# Editing an antibody against a helix-turn-helix transcriptional regulator

The target is a helix-turn-helix transcriptional regulator from Alphaproteobacteria.

Target sequence (residues cited without a prefix): MSLLASQCRAARALLAWSQDDLVGASKVTKSTIANFEAGKRNPYERTLDDLRAAFEAAGVEFIGAGTASPEGGAGVRLKGGA

Starting antibody Fv (heavy chain H: and light chain L:, each numbered sequentially): VH: QVQLQESGPGLVKPSETLSLTCTVSGGSISDGVYFWGWIRQPPGKGLEWIGSILARRRKFYNPSLKSRVTISVDTSKNQFSLKMNSMTAADTAVYYCARTEIVKRLSGGGYYGLAIDYWGQGTLVTVSS VL: QSALTQPPSVSGAPGQRVAISCTGSSAYIGSRNSVHWYQQLPRTAPKLLIYGSDERPSGVPDRFSGSQSGTSASLVITGLQPEDEADYFCQSYVTSSQQTVFGTGTKVTVL

Predicted structure:
Amino acid sequence: MSLLASQCRAARALLAWSQDDLVGASKVTKSTIANFEAGKRNPYERTLDDLRAAFEAAGVEFIGAGTASPEGGAGVRLKGGA
Amino acid sequence: QVQLQESGPGLVKPSETLSLTCTVSGGSISDGVYFWGWIRQPPGKGLEWIGSILARRRKFYNPSLKSRVTISVDTSKNQFSLKMNSMTAADTAVYYCARTEIVKRLSGGGYYGLAIDYWGQGTLVTVSS
Amino acid sequence: QSALTQPPSVSGAPGQRVAISCTGSSAYIGSRNSVHWYQQLPRTAPKLLIYGSDERPSGVPDRFSGSQSGTSASLVITGLQPEDEADYFCQSYVTSSQQTVFGTGTKVTVL
Repeated sequence: MSLLASQCRAARALLAWSQDDLVGASKVTKSTIANFEAGKRNPYERTLDDLRAAFEAAGVEFIGAGTASPEGGAGVRLKGGA
Repeated sequence: QVQLQESGPGLVKPSETLSLTCTVSGGSISDGVYFWGWIRQPPGKGLEWIGSILARRRKFYNPSLKSRVTISVDTSKNQFSLKMNSMTAADTAVYYCARTEIVKRLSGGGYYGLAIDYWGQGTLVTVSS
Repeated sequence: QSALTQPPSVSGAPGQRVAISCTGSSAYIGSRNSVHWYQQLPRTAPKLLIYGSDERPSGVPDRFSGSQSGTSASLVITGLQPEDEADYFCQSYVTSSQQTVFGTGTKVTVL
């Protein structure tokens, strides 16, 4: 399951994490995160997995388009999917 | 160089509330990537995780204790606290505060664990009438 | 009952090798979980001994090593020394339920 730049920004906001906090948690470089979130570069799948796993370790749940989250906390998502 | 120190009463009466505080030095409790948490150990027995807080807002609790536990943070004092209601003799234990770091598994692709990298010295809490 | 099982005790003479197992279901030890180990010397707080299944923090001697395979992890102490006499606990984190889980603990006795 890939991670979108918008999901990365939203997950950081849910945790009140800076990009530097995400560097610390994921061990992905600041430049990679910044370029990914700005839409300038799409990292390799392994790097996206590292980012997603760090967020999941911190308690963030990523929801696939069109699926329910019956035990999830408060959140927001776009209508009609990604 | 990070140091954690528990403080609070060593004796609690049955049915009352335990209140413990952990003071952090050599680091900031506002650092958003660390979990700050509590573990207990009954005398001569194993370790039991009580709960943790991440980024001063995300709280995680052991399901068996969740109904009577609250963890909170005071950033102005660089402290975090444990309250545990309805104490019984079974709650007699050494209580440790702890810092937990998200660590990457060396052999795994994109997978992480949580390791406790600093422990307080522990404080014995006895529940007795 | 604990989700992570360890032998209650192991023993060895100075200089020998001892191994401590930590076993659980795939929810607790598997391809998506790392195992950490803590040493608890008598009357002291635990300290981190191995993290990420096989990494040593600074200051931990290389005679301590960890590994993970399948639903099992192992802590090995080679060149056993009298100061290694302690309790040892494994620990994992279950991401799906956000729970920290400790093993049952193993007392190492140096003969």

All structures and binding effects here are computed estimates, untested by experiment.

## Design 1: H:D31→N, H:L106→D, L:T95→S

H:D31 sits near the similarly charged D21, H:L106 has no steady contact, and L:T95 packs against E56. What does changing all three do?

Result: The set is predicted to be harmless but no help. H:N31 removes the charge clash and H:D106 forms a backbone hydrogen bond with R46, while L:S95 only grazes E56. These effects may cancel, and the starting design remains the current lead.

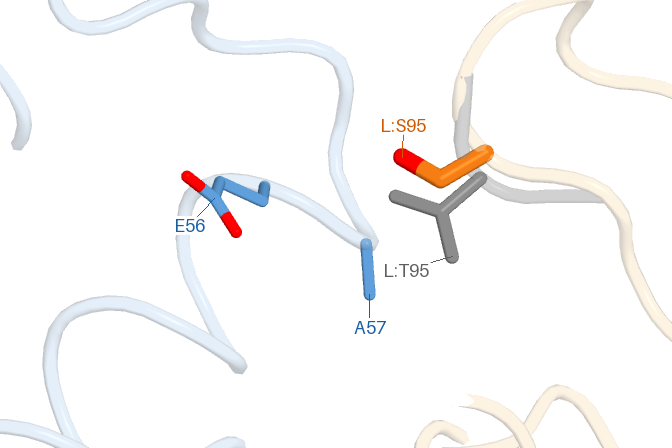
L:T95→S near E56 and A57, with the old side chain gray, the new one orange and target residues blue. These views use one predicted model apiece and draw its polar contacts as dashes; a bond that most other predictions lack is treated as absent in the text.

## Design 2: H:F35→Y, H:L54→I, H:R57→L

H:F35 brushes A57 and A58, H:L54 packs against A58, and H:R57 lies on A16 while hydrogen-bonding to the L14 backbone. How do these replacements fare?

Result: They are expected to hurt badly. No reliable pose emerges. Leucine cannot make arginine's hydrogen bond, but any of the edits could be responsible.

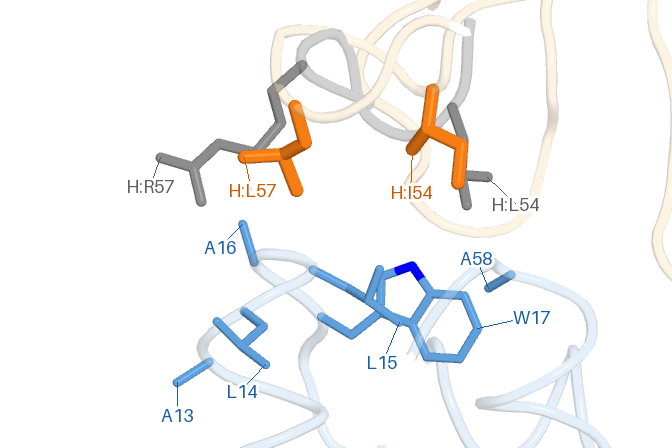
H:R57→L and H:L54→I near L14, A16 and A58.

## Design 3: H:V33→N, H:G109→Q, L:T95→D

H:V33 rests on D21, H:G109 skims R46, and L:T95 meets E56. Do polar side chains suit these sites?

Result: The trio comes out behind in the prediction. Its pose is uncertain, though lost nonpolar packing or an acid beside E56 could be the cause.

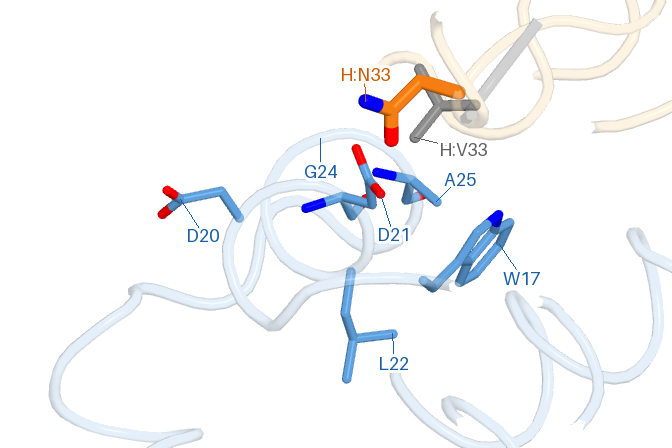
H:V33→N overlaid on the lead's pose near W17 and D21.

## Design 4: H:F35→I

H:F35, in CDR-H1, makes only light contact with A57 and A58. What if isoleucine replaces it?

Result: This edit is expected to reduce affinity. The model finds no dependable pose. Such slight contacts explain little, so the ring may instead support the antibody's own loops.

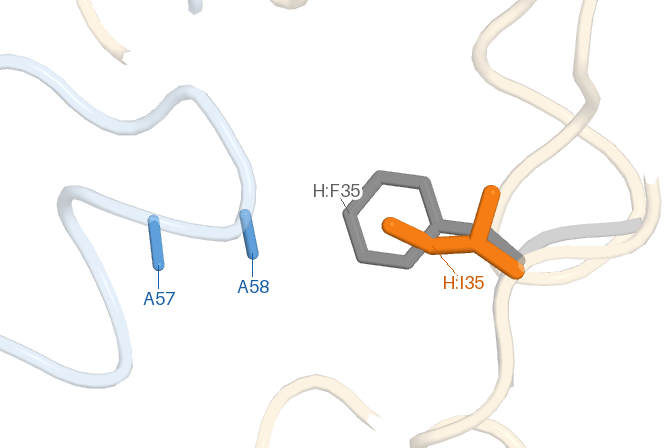
H:F35→I beside A57 and A58.

## Design 5: H:Y111→K

H:Y111, in CDR-H3, just reaches A53. What does a positive charge do here?

Result: The prediction is essentially unchanged, so the lead stands. H:K111 has no lasting contact, although L:R32 gains a salt bridge to E56. The tyrosine seems to contribute little.

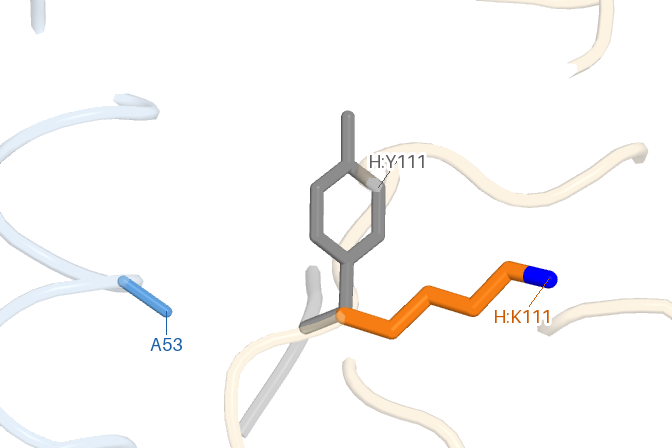
H:Y111→K near A53.

## Design 6: H:L54→N, H:R58→K

In CDR-H2, H:L54 covers A58 and H:R58 hydrogen-bonds to the G59 backbone. How does the loop respond to asparagine and lysine?

Result: The pair is strongly disfavored by the calculation. It cannot be placed with confidence. Asparagine may cover alanine poorly, or lysine may miss arginine's hydrogen bond.

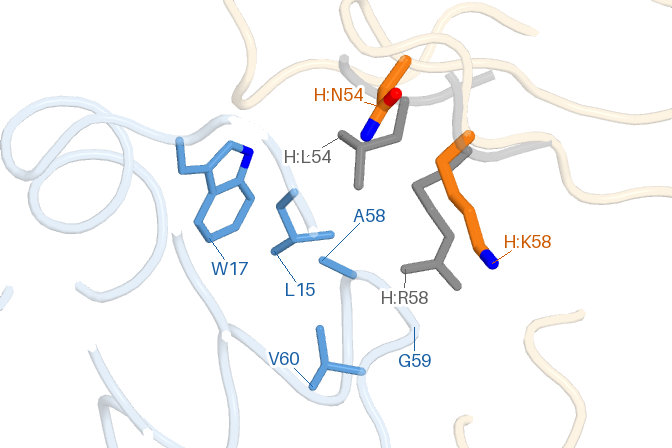
H:R58→K and H:L54→N overlaid on the lead's pose near A58 and G59.

## Design 7: H:Y112→M

H:Y112 packs against S26, A53 and A54 and hydrogen-bonds to the S26 backbone. What happens when a flexible chain replaces the ring?

Result: Methionine is expected to enhance affinity, and this design becomes the current lead. H:M112 loses the hydrogen bond but keeps the packing and adds D50, while H:V33 gains contact with W17. A pliable nonpolar chain probably fits this alanine-rich helix better.

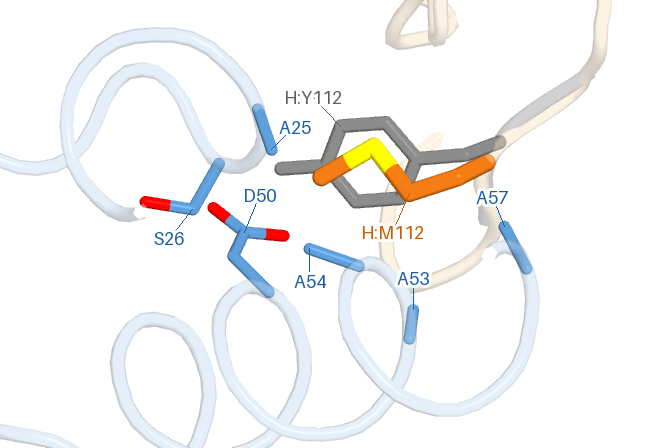
H:Y112→M among S26, D50, A53 and A54.

## Design 8: H:F35→W, H:R57→E, H:G110→D

H:F35 grazes A57 and A58, H:R57 leans on A16, and H:G110 lies lightly against D49, D50, R52 and A53. What do a larger ring and two acids bring?

Result: They are predicted to be very harmful. With no trustworthy pose, the cause is unclear, but H:D110 would put negative charge beside two target aspartates.

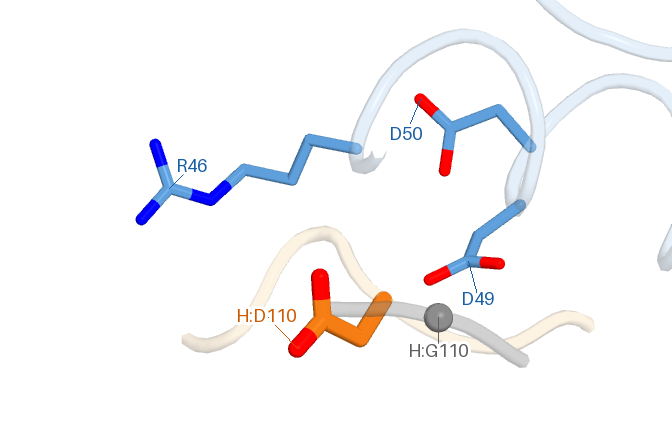
H:G110→D near R46, D49 and D50.

## Design 9: H:V33→G, H:M112→Y, L:T100→S

H:V33 touches W17 and D21, H:M112 packs against S26, D50, A53 and A54, and L:T100 has no steady contact. How does this combination compare?

Result: It comes out far behind in the prediction. The pose shifts, H:Y112 moves toward E56 and A57, and H:G32, H:G33 and H:I102 all lose hold of W17. Removing the valine side chain plausibly compounds the reversal of design 7.

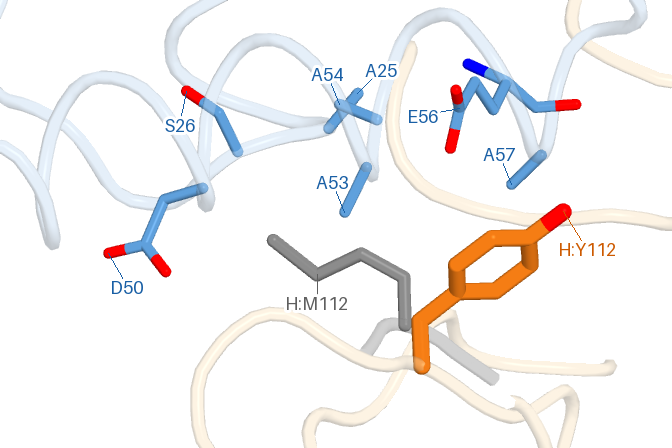
H:M112→Y near S26, A53, E56 and A57.

## Design 10: H:L106→E, H:L114→V, L:Q98→N

H:L106 has no regular partner, H:L114 brushes A57, and L:Q98 packs against G59 and K79. What follows from one acid and two shorter side chains?

Result: The calculation favors the set, and all three edits enter the current lead. L:N98 hydrogen-bonds to K79 and the backbones of E56 and A57, apparently capping the helix end. This may outweigh the lost H:E101 salt bridge to K27. H:E106 and H:V114 gain no contacts, but no edit is tested alone.

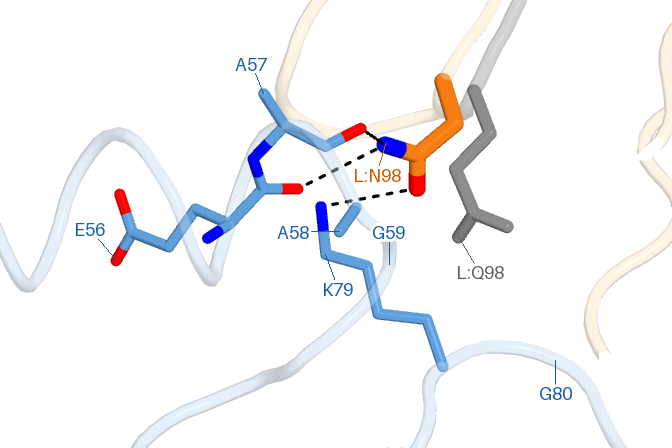
L:Q98→N near E56, A57 and K79.

## Design 11: H:V33→I, H:T100→G

H:V33 lies against W17 and D21, while H:T100 makes no steady target contact. What if one grows and the other shrinks?

Result: The pair is expected to help, and both edits are carried forward. H:I33 extends its packing to G24 and A25, suggesting that the extra carbon fills space along the helix. H:G100 still has no steady contact, though it could affect the shape of CDR-H3.

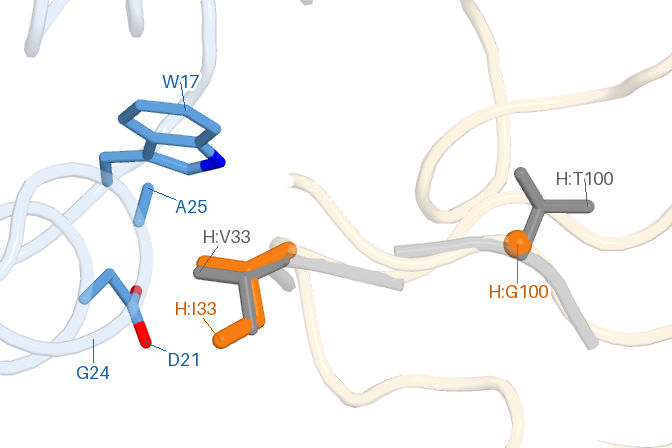
H:V33→I and H:T100→G, shown with W17, D21, G24 and A25.

## Design 12: H:G32→P, L:Y93→M

H:G32 forms a backbone hydrogen bond with W17, and L:Y93 both packs against A57 and hydrogen-bonds to its backbone. How do proline and methionine compare?

Result: Together they come out ahead in the prediction and join the current lead. H:P32 keeps the hydrogen bond and adds packing against D21, whereas L:M93 only skims A57. H:E101 regains K27, and H:I102 regains W17 and A54. Proline may steady CDR-H1, although the two edits are never separated.

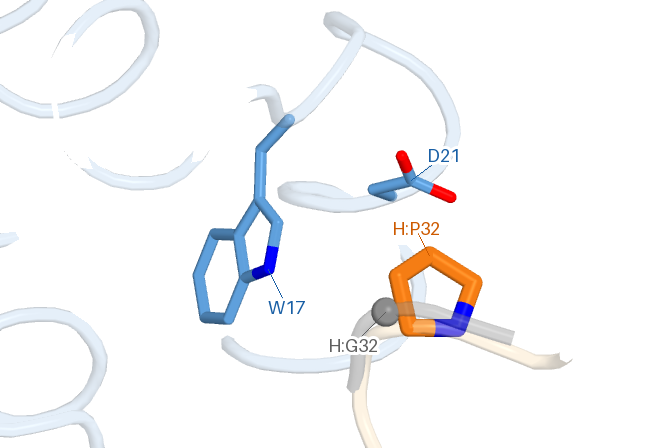
H:G32→P beside W17 and D21.

## Design 13: H:Y111→H

H:Y111 has only glancing contact with A53. Does a smaller ring matter?

Result: Histidine is predicted to make no real difference, and the lead keeps tyrosine. H:H111 grazes A53 in the same way. As with lysine, this points to a tolerant position at the interface's edge.

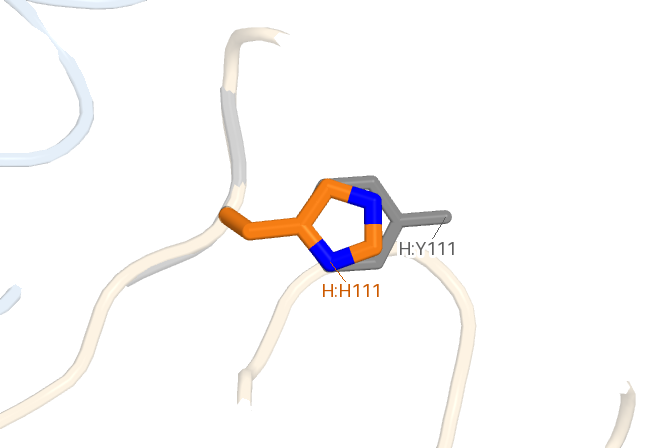
H:Y111→H, with no target residue close enough to draw.

## Design 14: H:I102→L, H:Y111→I

H:I102 nestles among W17, A25, A54 and A57, while H:Y111 brushes A53. What do these two aliphatic replacements do?

Result: They are expected to hurt. H:L102 gains a backbone hydrogen bond with K27 but loses A54, and H:M112 slips off E56 and A57. Since H:111 tolerates other edits, leucine's different branching is the likelier cause, though this is not isolated.

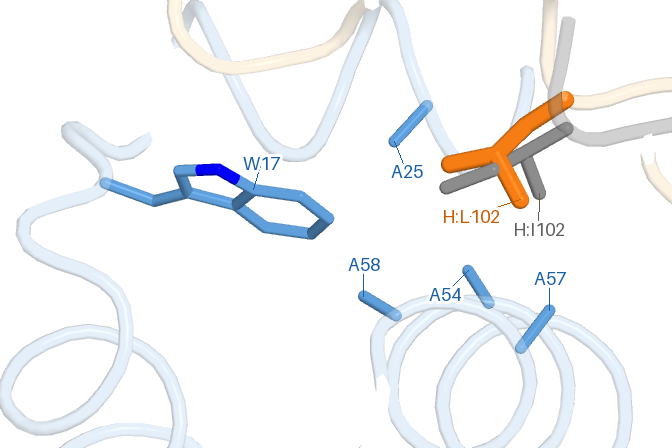
H:I102→L among W17, A25, A54 and A57.

## Design 15: H:K104→Y, H:R105→Y

H:K104 packs against K27 and forms a salt bridge with D50, despite the nearby positive R46. H:R105 makes a backbone hydrogen bond with R46. What happens with tyrosine at both sites?

Result: The calculation heavily disfavors the pair. No clear pose is found. Losing the D50 salt bridge or crowding the loop with rings could explain it.

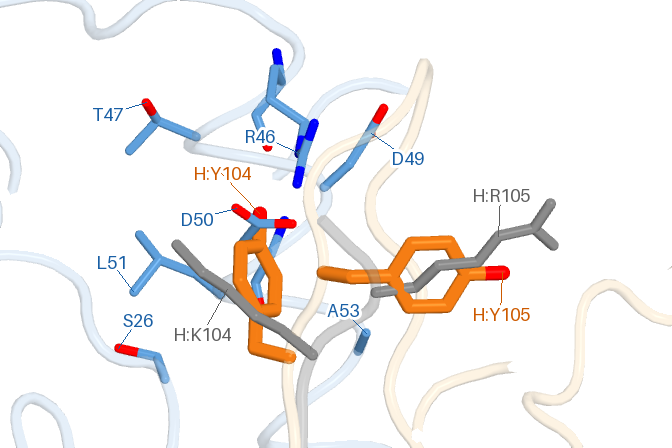
H:K104→Y and H:R105→Y overlaid on the lead's pose near R46 and D50.

## Design 16: H:E106→K

In the current lead, H:E106 has a backbone hydrogen bond with R46. What does reversing its charge do?

Result: Lysine is predicted to be harmful. Both H:K106 and H:R105 lose their bonds to R46. Repulsion from that arginine is a reasonable inference, since leucine, aspartate and glutamate all appear to be tolerated here.

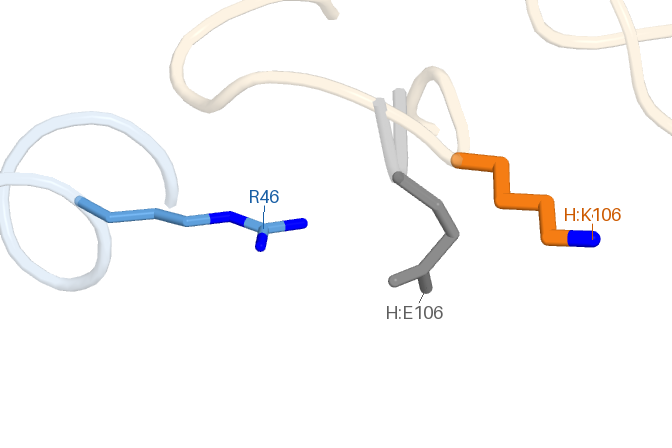
H:E106→K beside R46.

## The final design

Design 12 is the best overall, far ahead of the start in the prediction and with a confidently modeled interface. It carries H:G32→P, H:V33→I, H:T100→G, H:L106→E, H:Y112→M, H:L114→V, L:Y93→M and L:Q98→N.

Final sequence: VH: QVQLQESGPGLVKPSETLSLTCTVSGGSISDPIYFWGWIRQPPGKGLEWIGSILARRRKFYNPSLKSRVTISVDTSKNQFSLKMNSMTAADTAVYYCARGEIVKRESGGGYMGVAIDYWGQGTLVTVSS VL: QSALTQPPSVSGAPGQRVAISCTGSSAYIGSRNSVHWYQQLPRTAPKLLIYGSDERPSGVPDRFSGSQSGTSASLVITGLQPEDEADYFCQSMVTSSNQTVFGTGTKVTVL

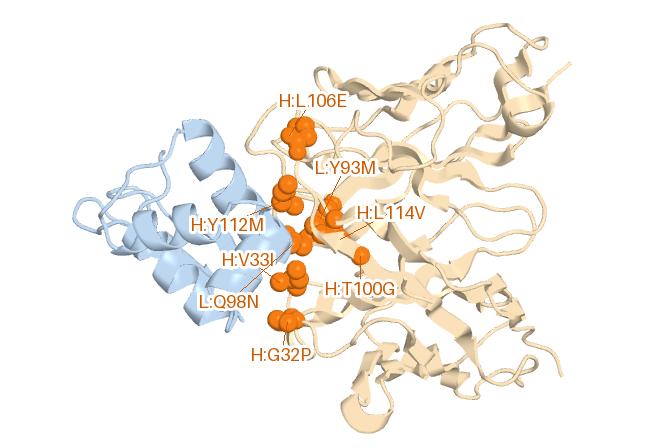
The final complex, with the target pale blue, the binder pale orange and side chains that differ from the start as orange spheres.

## What this target wants

The predictions favor close nonpolar packing across W17 and the target's alanine-rich helices. H:P32 and H:I33 cover the patch around W17 and D21, H:I102 spans A25, A54 and A57, and H:L54 covers A58. Methionine over tyrosine at H:112 is the only gain traced to a single edit.

Around this core, the favored design places complementary polar groups. H:E101 pairs with K27, H:K104 with D50, and L:R32 with E56. The short amide of L:N98 bonds to K79 and the helix end, while H:111 has room for variation.

The calculations argue against lysine at H:106 and isoleucine in place of the H:F35 ring. Less directly, because these edits come in groups, they discourage glycine or asparagine at H:33, leucine at H:102, an acid at H:110, tyrosines at H:104 and H:105, and replacing H:L54, H:R57 or H:R58.